Target, the rhodanese-like domain-containing protein from Clostridioides difficile: MTNDFKKEKKEDYFVNLKAISTEVLQEKVQDNAWVIVDTRLNDAYNGWKLDGVKRGGHIKGAVDFSANWLSVYSDRKDEVLEQALKTKRIDLDKNIVLYDANGKDALVVADYLSKKGYKYLYKYDIKQWADDENLPMERYKNYQMIVPAFIIKDILDGKIPETLKIQRI

Starting binder: MTKNEIINKFIDKVLELLKKLDKNEVKKAEGLIKIAVYLSQYEDGDDLDEVKSFIISSLLEYGLPDSIISELIDSFDDFIAELKKAE

Co-folded model of the target and the binder:
């Protein structure tokens, strides 16, 4: 019991993340003191249905900061991560809701943010939001952009596809 | 420069960097192509903070080499500044 109890205490860095209810989140989505962060793969944020979530896309008003970005370290990537935090307004003085679908991604991002001095971190399960058709979600309307292998080959061969040129000038 | 000329210049930079990738680096190529396609759909009045956010997310999501990230970041601040001035 004591060893299991102490082991659970060591894991509190991930488990201390307080959950918020859907009702509270609805109130906070437009509150400037709150930032709603999608921690899933960018494909899900952009519009794809992944991990059993019934609607593709993200909670309306959310920004993205994927747990996937934290899996590989480099000095340049760390600089871009800092720029992501600033650009997306994931600021130290905000209340930050980290949501996922798998119960893990939000904790990975929370660990990263807590080590950088972030203190007001909450978790949320997006499946609850996606299950209610009345709760607004957004997606990037061209999220289904598929680049066939011949287009990639053409670009690598020095050709620029007309889909990238015809909408210019 | 017009907004469209600024956008096209940055797209050309992205496509130039795409040619530097190893042919087996399909995931990294996907990232650069998505940035170019996104920007080719830029319309006057689009939110520049969202444009910046999308590009930064793409730099992180697709595992681009540090050299390509550095070149894009060096061009990126100038690109955003030029777009803001053109508004």
């Amino acid at each position: 019991m004591t060893n299991d109890f102490k082991k659970e205490k060591k894991e509190d860095y991930f488990v201390n993340l307080k959950a918020i209810s859907t009702e509270v989140l609805q109130e906070k989505v437009q509150d400037n003191a709150w930032v709603i962060v999608d921690t899933r793969l960018n494909d899900a944020y952009n519009g794809w249905k992944l991990d059993g979530v019934k609607r593709g896309g993200h909670i309306k008003g959310a920004v993205d900061f994927s747990a996937n970005w934290l899996s590989v370290y480099s000095d340049r990537k760390d600089e871009v991560l800092e720029q992501a935090l600033k650009t997306k307004r994931i600021d130290l003085d905000k209340n930050i809701v980290l949501y996922d679908a798998n119960g893990k991604d939000a904790l990975v991002v929370a660990d990263y943010l807590s080590k950088k001095g972030y203190k007001y971190l909450y978790k949320y399960d997006i499946k609850q939001w996606a299950d209610d058709e009345n709760l607004p979600m957004e997606r990037y309307k061209n999220y289904q952009m598929i680049v066939p292998a011949f287009i990639i080959k053409d670009i690598l061969d020095g050709k620029i596809p007309e889909t990238l040129k015809i909408q210019r000038i | 420069m017009t907004k469209n000329e600024i956008i096209n210049k940055f797209i050309d930079k992205v496509l130039e960097l795409l040619k530097k990738l190893d042919k087996n680096e399909v995931k990294k190529a996907e990232g650069l192509i998505k940035i170019a396609v996104y920007l080719s759909q830029y319309e006057d009045g689009d939110d520049l903070d969202e444009v910046k956010s999308f590009i930064i997310s793409s730099l992180l999501e697709y595992g681009l080499p540090d050299s390509i990230i550095s070149e894009l970041i060096d061009s990126f601040d100038d690109f955003i500044a030029e777009l803001k001035k053109a508004e």

All structures and binding effects here are model predictions, and experiments might show something different.

## Trial 1: Positions 56 and 59

What does Ile56→Asn + Leu59→Val do to the starting binder, our first reference?

Prediction: The effect is strongly negative. In binder helix 3, Ile56 packs against target Gln83, Ala84 and Thr87, and Leu59 against target Val80. The variant cannot be placed with confidence. Making one side chain polar and shortening the other probably weakens this hydrophobic patch.

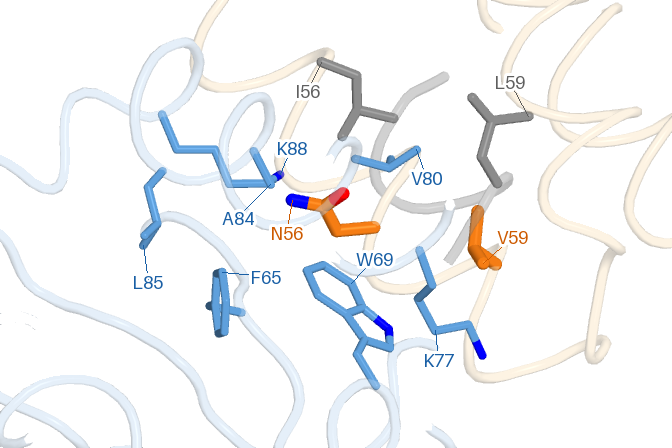
Ile56→Asn + Leu59→Val overlaid on the earlier pose near target Val80 and Ala84, with old side chains gray, new ones orange and target residues blue. Only one of the repeated predictions is pictured each time, with dashes for its possible hydrogen bonds; the description keeps to bonds found in a majority of the models.

## Trial 2: Position 66

How does Asp66→Asn fare?

Prediction: It is a poorer predicted binder. Asp66, in a binder loop, hydrogen-bonds to target Ser74 and rests against target Arg76. Asn keeps only the arginine contact. The pose shifts, and binder Asp12 loses its salt bridge to target Arg168. Removing a negative charge beside an arginine may contribute.

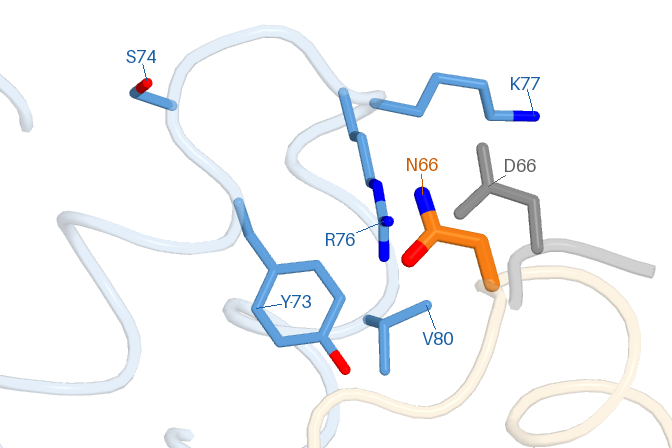
Asp66→Asn beside target Ser74 and Arg76.

## Trial 3: Positions 12 and 60

What follows from Asp12→Phe + Leu60→Phe?

Prediction: The result is a much poorer predicted binder. Asp12 in binder helix 1 pairs with target Arg168, while Leu60 in helix 3 nestles among target Trp69, Lys77, Val80 and Leu81. No reliable pose emerges. The lost charge, a ring crowding the leucine's site, or both could be responsible.

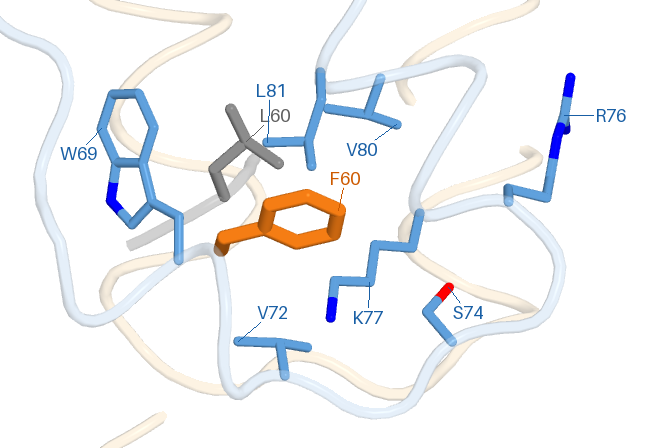
Leu60→Phe among target Trp69, Lys77, Val80 and Leu81.

## Trial 4: Position 76

What is the effect of Phe76→Tyr?

Prediction: The effect is positive, and this variant becomes the reference. Phe76 in binder helix 4 has no consistent target contact. Tyr keeps the ring and adds a hydroxyl, and it hydrogen-bonds to target Gln83, a plausible source of the gain. Elsewhere, binder Lys23 forms a salt bridge with target Asp157.

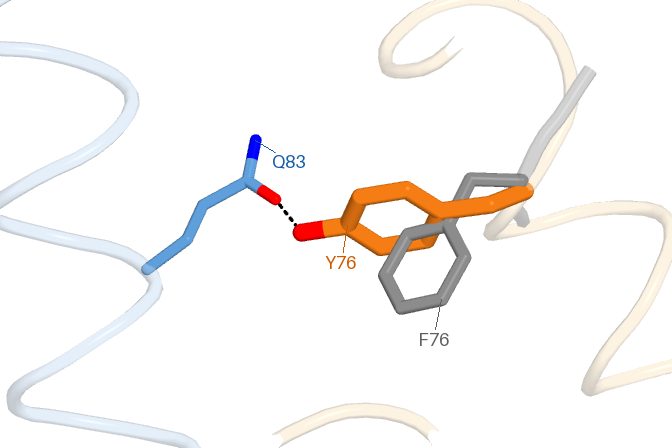
Phe76→Tyr beside target Gln83.

## Trial 5: Positions 8 and 15

How does Asn8→Met + Leu15→Ile compare with the reference?

Prediction: This is a poorer predicted binder. In binder helix 1, Asn8 lies against target Arg168, a contact Met does not hold. Neither Leu nor Ile at 15 steadily touches the target here. The lost contact may matter, though branched Ile also suits a helix less well than Leu.

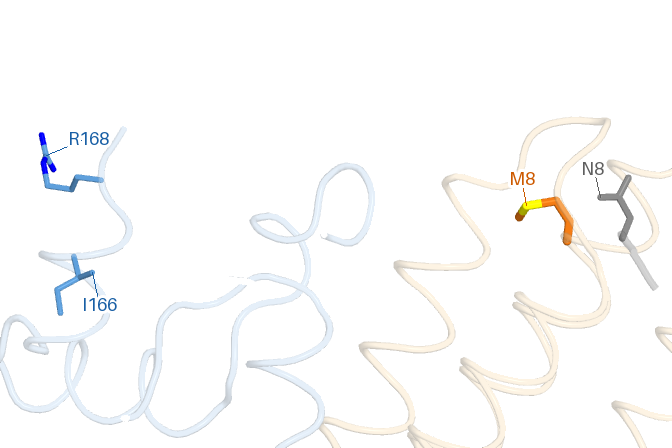
Asn8→Met near target Ile166 and Arg168.

## Trial 6: Position 18

What happens with Leu18→Val?

Prediction: The predicted effect is negative. Both residues, in binder helix 1, pack against target Ile155, but the variant loses binder Ala29's contact with target Leu156, and contacts rearrange along helix 1. The shorter, branched valine may support this region less well.

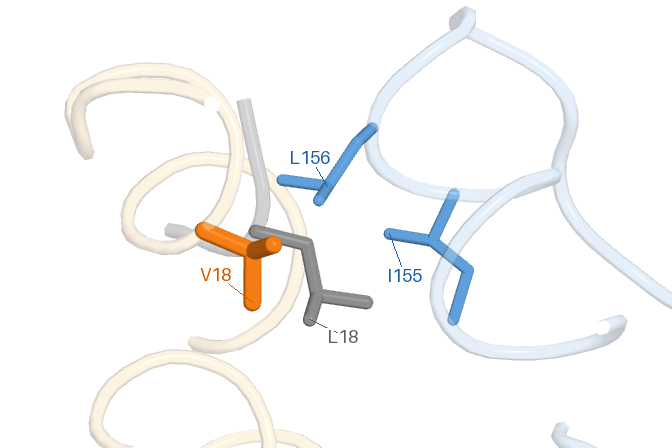
Leu18→Val next to target Ile155 and Leu156.

## Trial 7: Positions 41 and 61

Where does Gln41→Ile + Glu61→Asp leave the design?

Prediction: It becomes a far poorer predicted binder. Gln41 in binder helix 2 hydrogen-bonds to target Asn142, and Glu61 in helix 3 to target Trp69 and the backbone of target Asn42. The variant has no dependable pose. Ile lacks a polar side chain, and Asp may fall short of glutamate's partners.

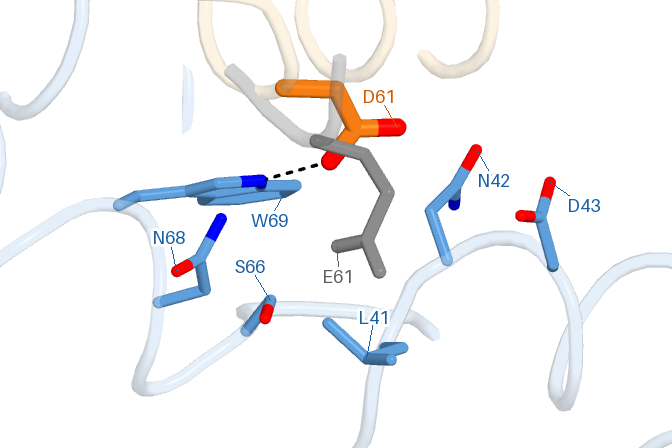
Glu61→Asp near target Asn42, Asn68 and Trp69.

## Trial 8: Position 69

What does Ile69→Leu do?

Prediction: The effect is large and negative. Both isomers, in a binder loop, lean on target Arg76. Elsewhere, binder Ala29 loses target Leu156, and binder Ser53 gains a backbone hydrogen bond to target Lys88. These modest changes do not explain so large a drop.

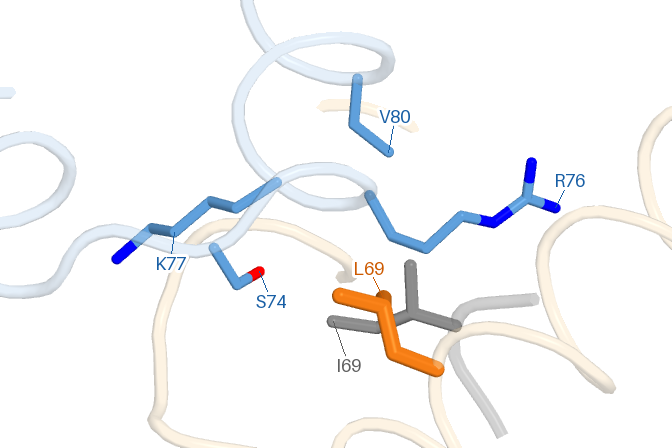
Ile69→Leu beside target Arg76.

## Trial 9: Positions 60 and 66

How does Leu60→Ala + Asp66→Glu turn out?

Prediction: The predicted effect is sharply negative. Binder Leu60 packs against target Trp69, Val80 and Leu81. Ala retains only Trp69 of these, adding a backbone hydrogen bond to target Lys77. Binder Glu66 loses aspartate's hydrogen bonds to target Ser74 and Asp75, yet remains near Asp75's like charge. Either loss could hurt.

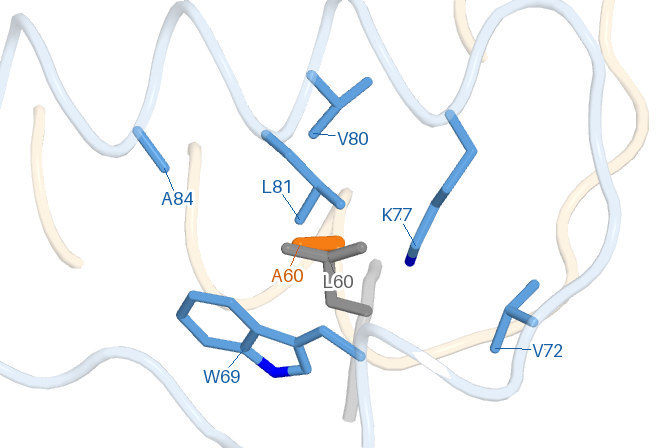
Leu60→Ala among target Trp69, Val80 and Leu81.

## Trial 10: Positions 30 and 65

What comes of Glu30→Asp + Pro65→Val?

Prediction: This is a better predicted binder, and both substitutions carry forward. Position 30 in binder helix 2 touches target Ile152 either way. In the binder loop, Pro65 has no lasting contact, whereas Val packs against target Lys77 and Val80 and hydrogen-bonds through its backbone to target Ser74 and Arg76. Valine supplies the backbone NH that proline lacks, which may help, although it is not tested alone.

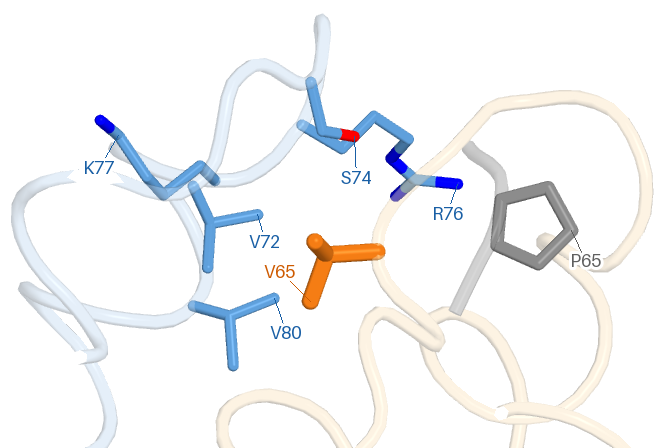
Pro65→Val near target Ser74, Arg76, Lys77 and Val80, with the old binder overlaid on the new pose.

## Trial 11: Position 60

How does the design respond to Leu60→Ile?

Prediction: The effect is negative. Binder Ile60 keeps leucine's contacts with target Trp69 and Val80 but misses target Leu81. Since the two side chains are equal in size and both hydrophobic, shape seems to matter here.

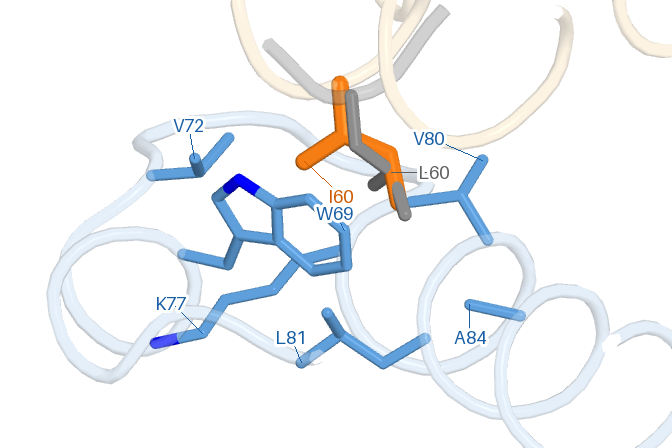
Leu60→Ile among target Trp69, Val80 and Leu81.

## Trial 12: Positions 25 and 76

What about Glu25→Ile + Tyr76→Gln?

Prediction: The pair gives a much poorer predicted binder. In the reference, binder loop residue Glu25 only grazes target Leu156, and binder Tyr76 now only brushes target Gln83. The variant has no trustworthy pose, which such light contacts do not explain. The aromatic ring might support the binder's own fold.

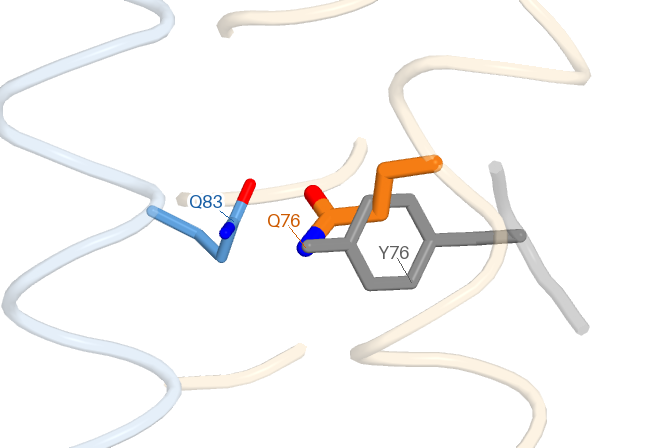
Tyr76→Gln near target Gln83, overlaid on the earlier pose.

## Trial 13: Positions 15 and 57

What is the outcome of Leu15→Phe + Ser57→Pro?

Prediction: The effect is strongly negative. Binder Leu15 scarcely reaches target Arg168, but Ser57 in helix 3 hydrogen-bonds to target Asp64 and Lys88 and sits against target Trp69. No convincing pose is found. Proline removes the hydroxyl and tends to disrupt helices, though the bulkier Phe may also contribute.

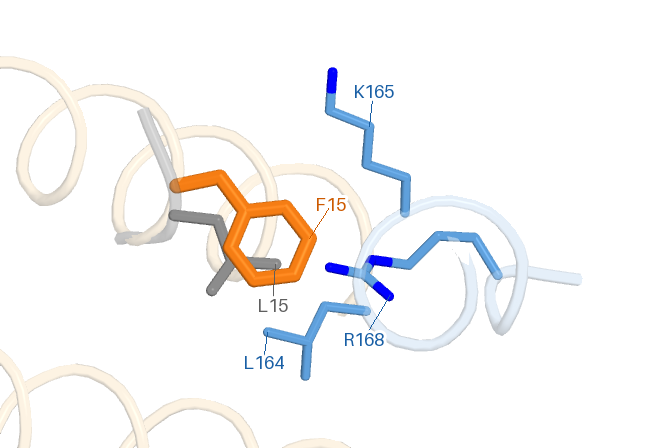
Leu15→Phe near target Leu164 and Arg168, overlaid on the earlier pose.

## Trial 14: Positions 57 and 61

What changes with Ser57→Gln + Glu61→Met?

Prediction: The variant is a far poorer predicted binder. Binder Gln57 still hydrogen-bonds to target Asp64 and adds target Asn46, but gives up target Lys88 and Trp69. Binder Met61 touches target Asn42 without glutamate's hydrogen bonds to that residue and Trp69. This polar network appears to need particular lengths and hydrogen-bonding groups.

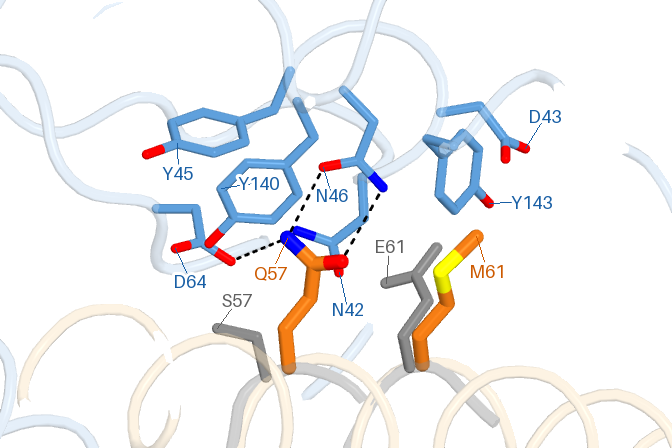
Ser57→Gln + Glu61→Met near target Asn42, Asn46 and Asp64.

## Trial 15: Positions 8 and 11

How does Asn8→Phe + Ile11→Met perform?

Prediction: The predicted effect is negative. Binder Asn8 and Ile11 both lie against target Arg168, and Asn8 hydrogen-bonds to the backbone of target Ile169. Neither replacement keeps a stable contact, and binder Asp12's salt bridge to Arg168 disappears. Helix 1 apparently loosens its hold on the target's tail.

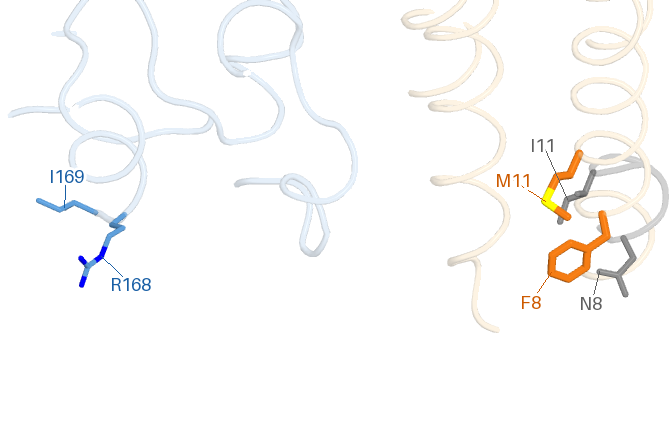
Asn8→Phe + Ile11→Met beside target Arg168 and Ile169.

## Trial 16: Positions 25 and 41

What results from Glu25→Asp + Gln41→Asn?

Prediction: The effect is positive, and the pair enters the reference. Binder position 25 still just skims target Leu156. Binder Asn41 trades glutamine's hydrogen bond to target Asn142 for packing against Asn142 and Met145, while binder Lys23 gains contact with Leu156. The shorter amide may fit more snugly, but neither substitution is isolated.

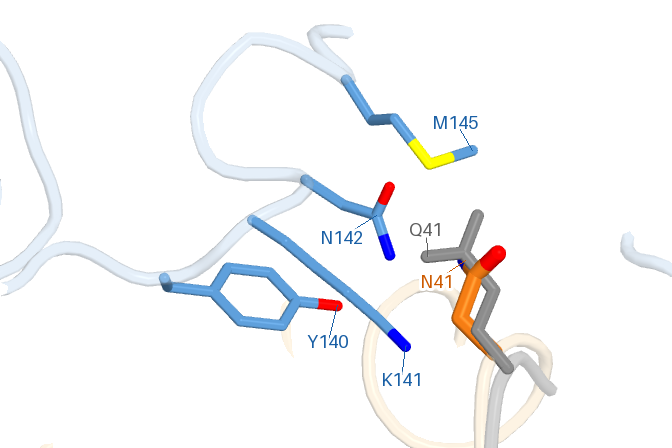
Gln41→Asn next to target Asn142 and Met145.

## Trial 17: Positions 26 and 60

What does Val26→Ala + Leu60→Val bring?

Prediction: It yields a much poorer predicted binder. Val26 in binder helix 2 packs against target Leu156, whereas Ala only brushes target Ile152. Binder Val60 still touches target Trp69, Val80 and Leu81, perhaps less fully than leucine. Both substitutions remove hydrophobic bulk, so either may be costly.

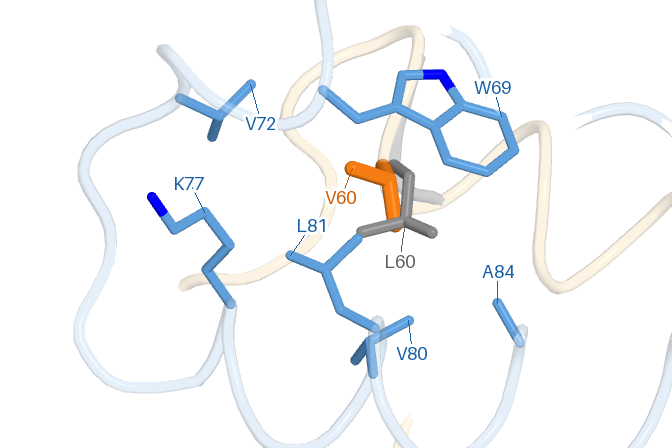
Leu60→Val among target Trp69, Val80 and Leu81.

## Trial 18: Positions 65 and 76

How does Val65→Pro + Tyr76→Phe fare?

Prediction: Restoring these starting residues has a large negative effect. Binder Pro65 loses valine's backbone hydrogen bonds to target Ser74 and Arg76 and its packing on target Lys77 and Val80. Binder Phe76 loses tyrosine's faint contact with target Gln83. The greater contact loss points toward position 65, without proving it.

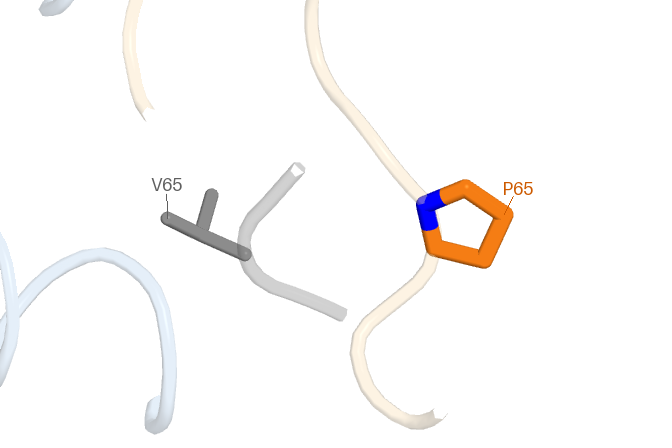
Val65→Pro, with the old binder overlaid on the new pose and no target residue close enough to draw.

## The resulting design

The best design comes from trial 16 and carries Glu25→Asp + Glu30→Asp + Gln41→Asn + Pro65→Val + Phe76→Tyr. It is a far better predicted binder than the start, with a confidently modelled interface.

Its sequence: MTKNEIINKFIDKVLELLKKLDKNDVKKADGLIKIAVYLSNYEDGDDLDEVKSFIISSLLEYGLVDSIISELIDSYDDFIAELKKAE

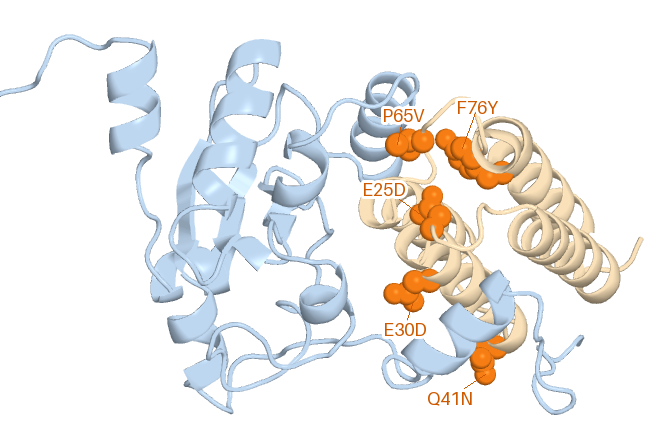
The whole final complex, with the target pale blue, the binder pale orange and side chains that differ from the start as orange spheres.

## What this target wants

The predictions favor hydrophobic side chains at binder positions 56, 59 and 60 against the target surface around Trp69, Val80, Leu81 and Ala84, with leucine preferred at 60. Beside them, a small hydroxyl at binder 57 and a long acid at 61 supply hydrogen bonds to target Asp64, Lys88, Asn42 and Trp69. Along target Ser74 to Val80, the favored binder loop has Val65, with its available backbone NH, plus Asp66 and Ile69. Tyrosine is preferred at binder 76.

Elsewhere, the models favor binder Leu18 and Val26 against target Ile155 and Leu156, and a short amide at binder 41 by target Asn142 and Met145. Binder Asn8, Ile11 and Asp12 offer an amide, a hydrophobe and an acid to target Arg168 and Ile169.

The predictions argue against shrinking the hydrophobic anchors, removing hydrogen-bonding groups at binder 8, 57 or 61, and placing proline at 57 or 65, though much of this rests on paired substitutions. Even exchanging leucine and isoleucine, at binder 60 or 69, weakens predicted binding.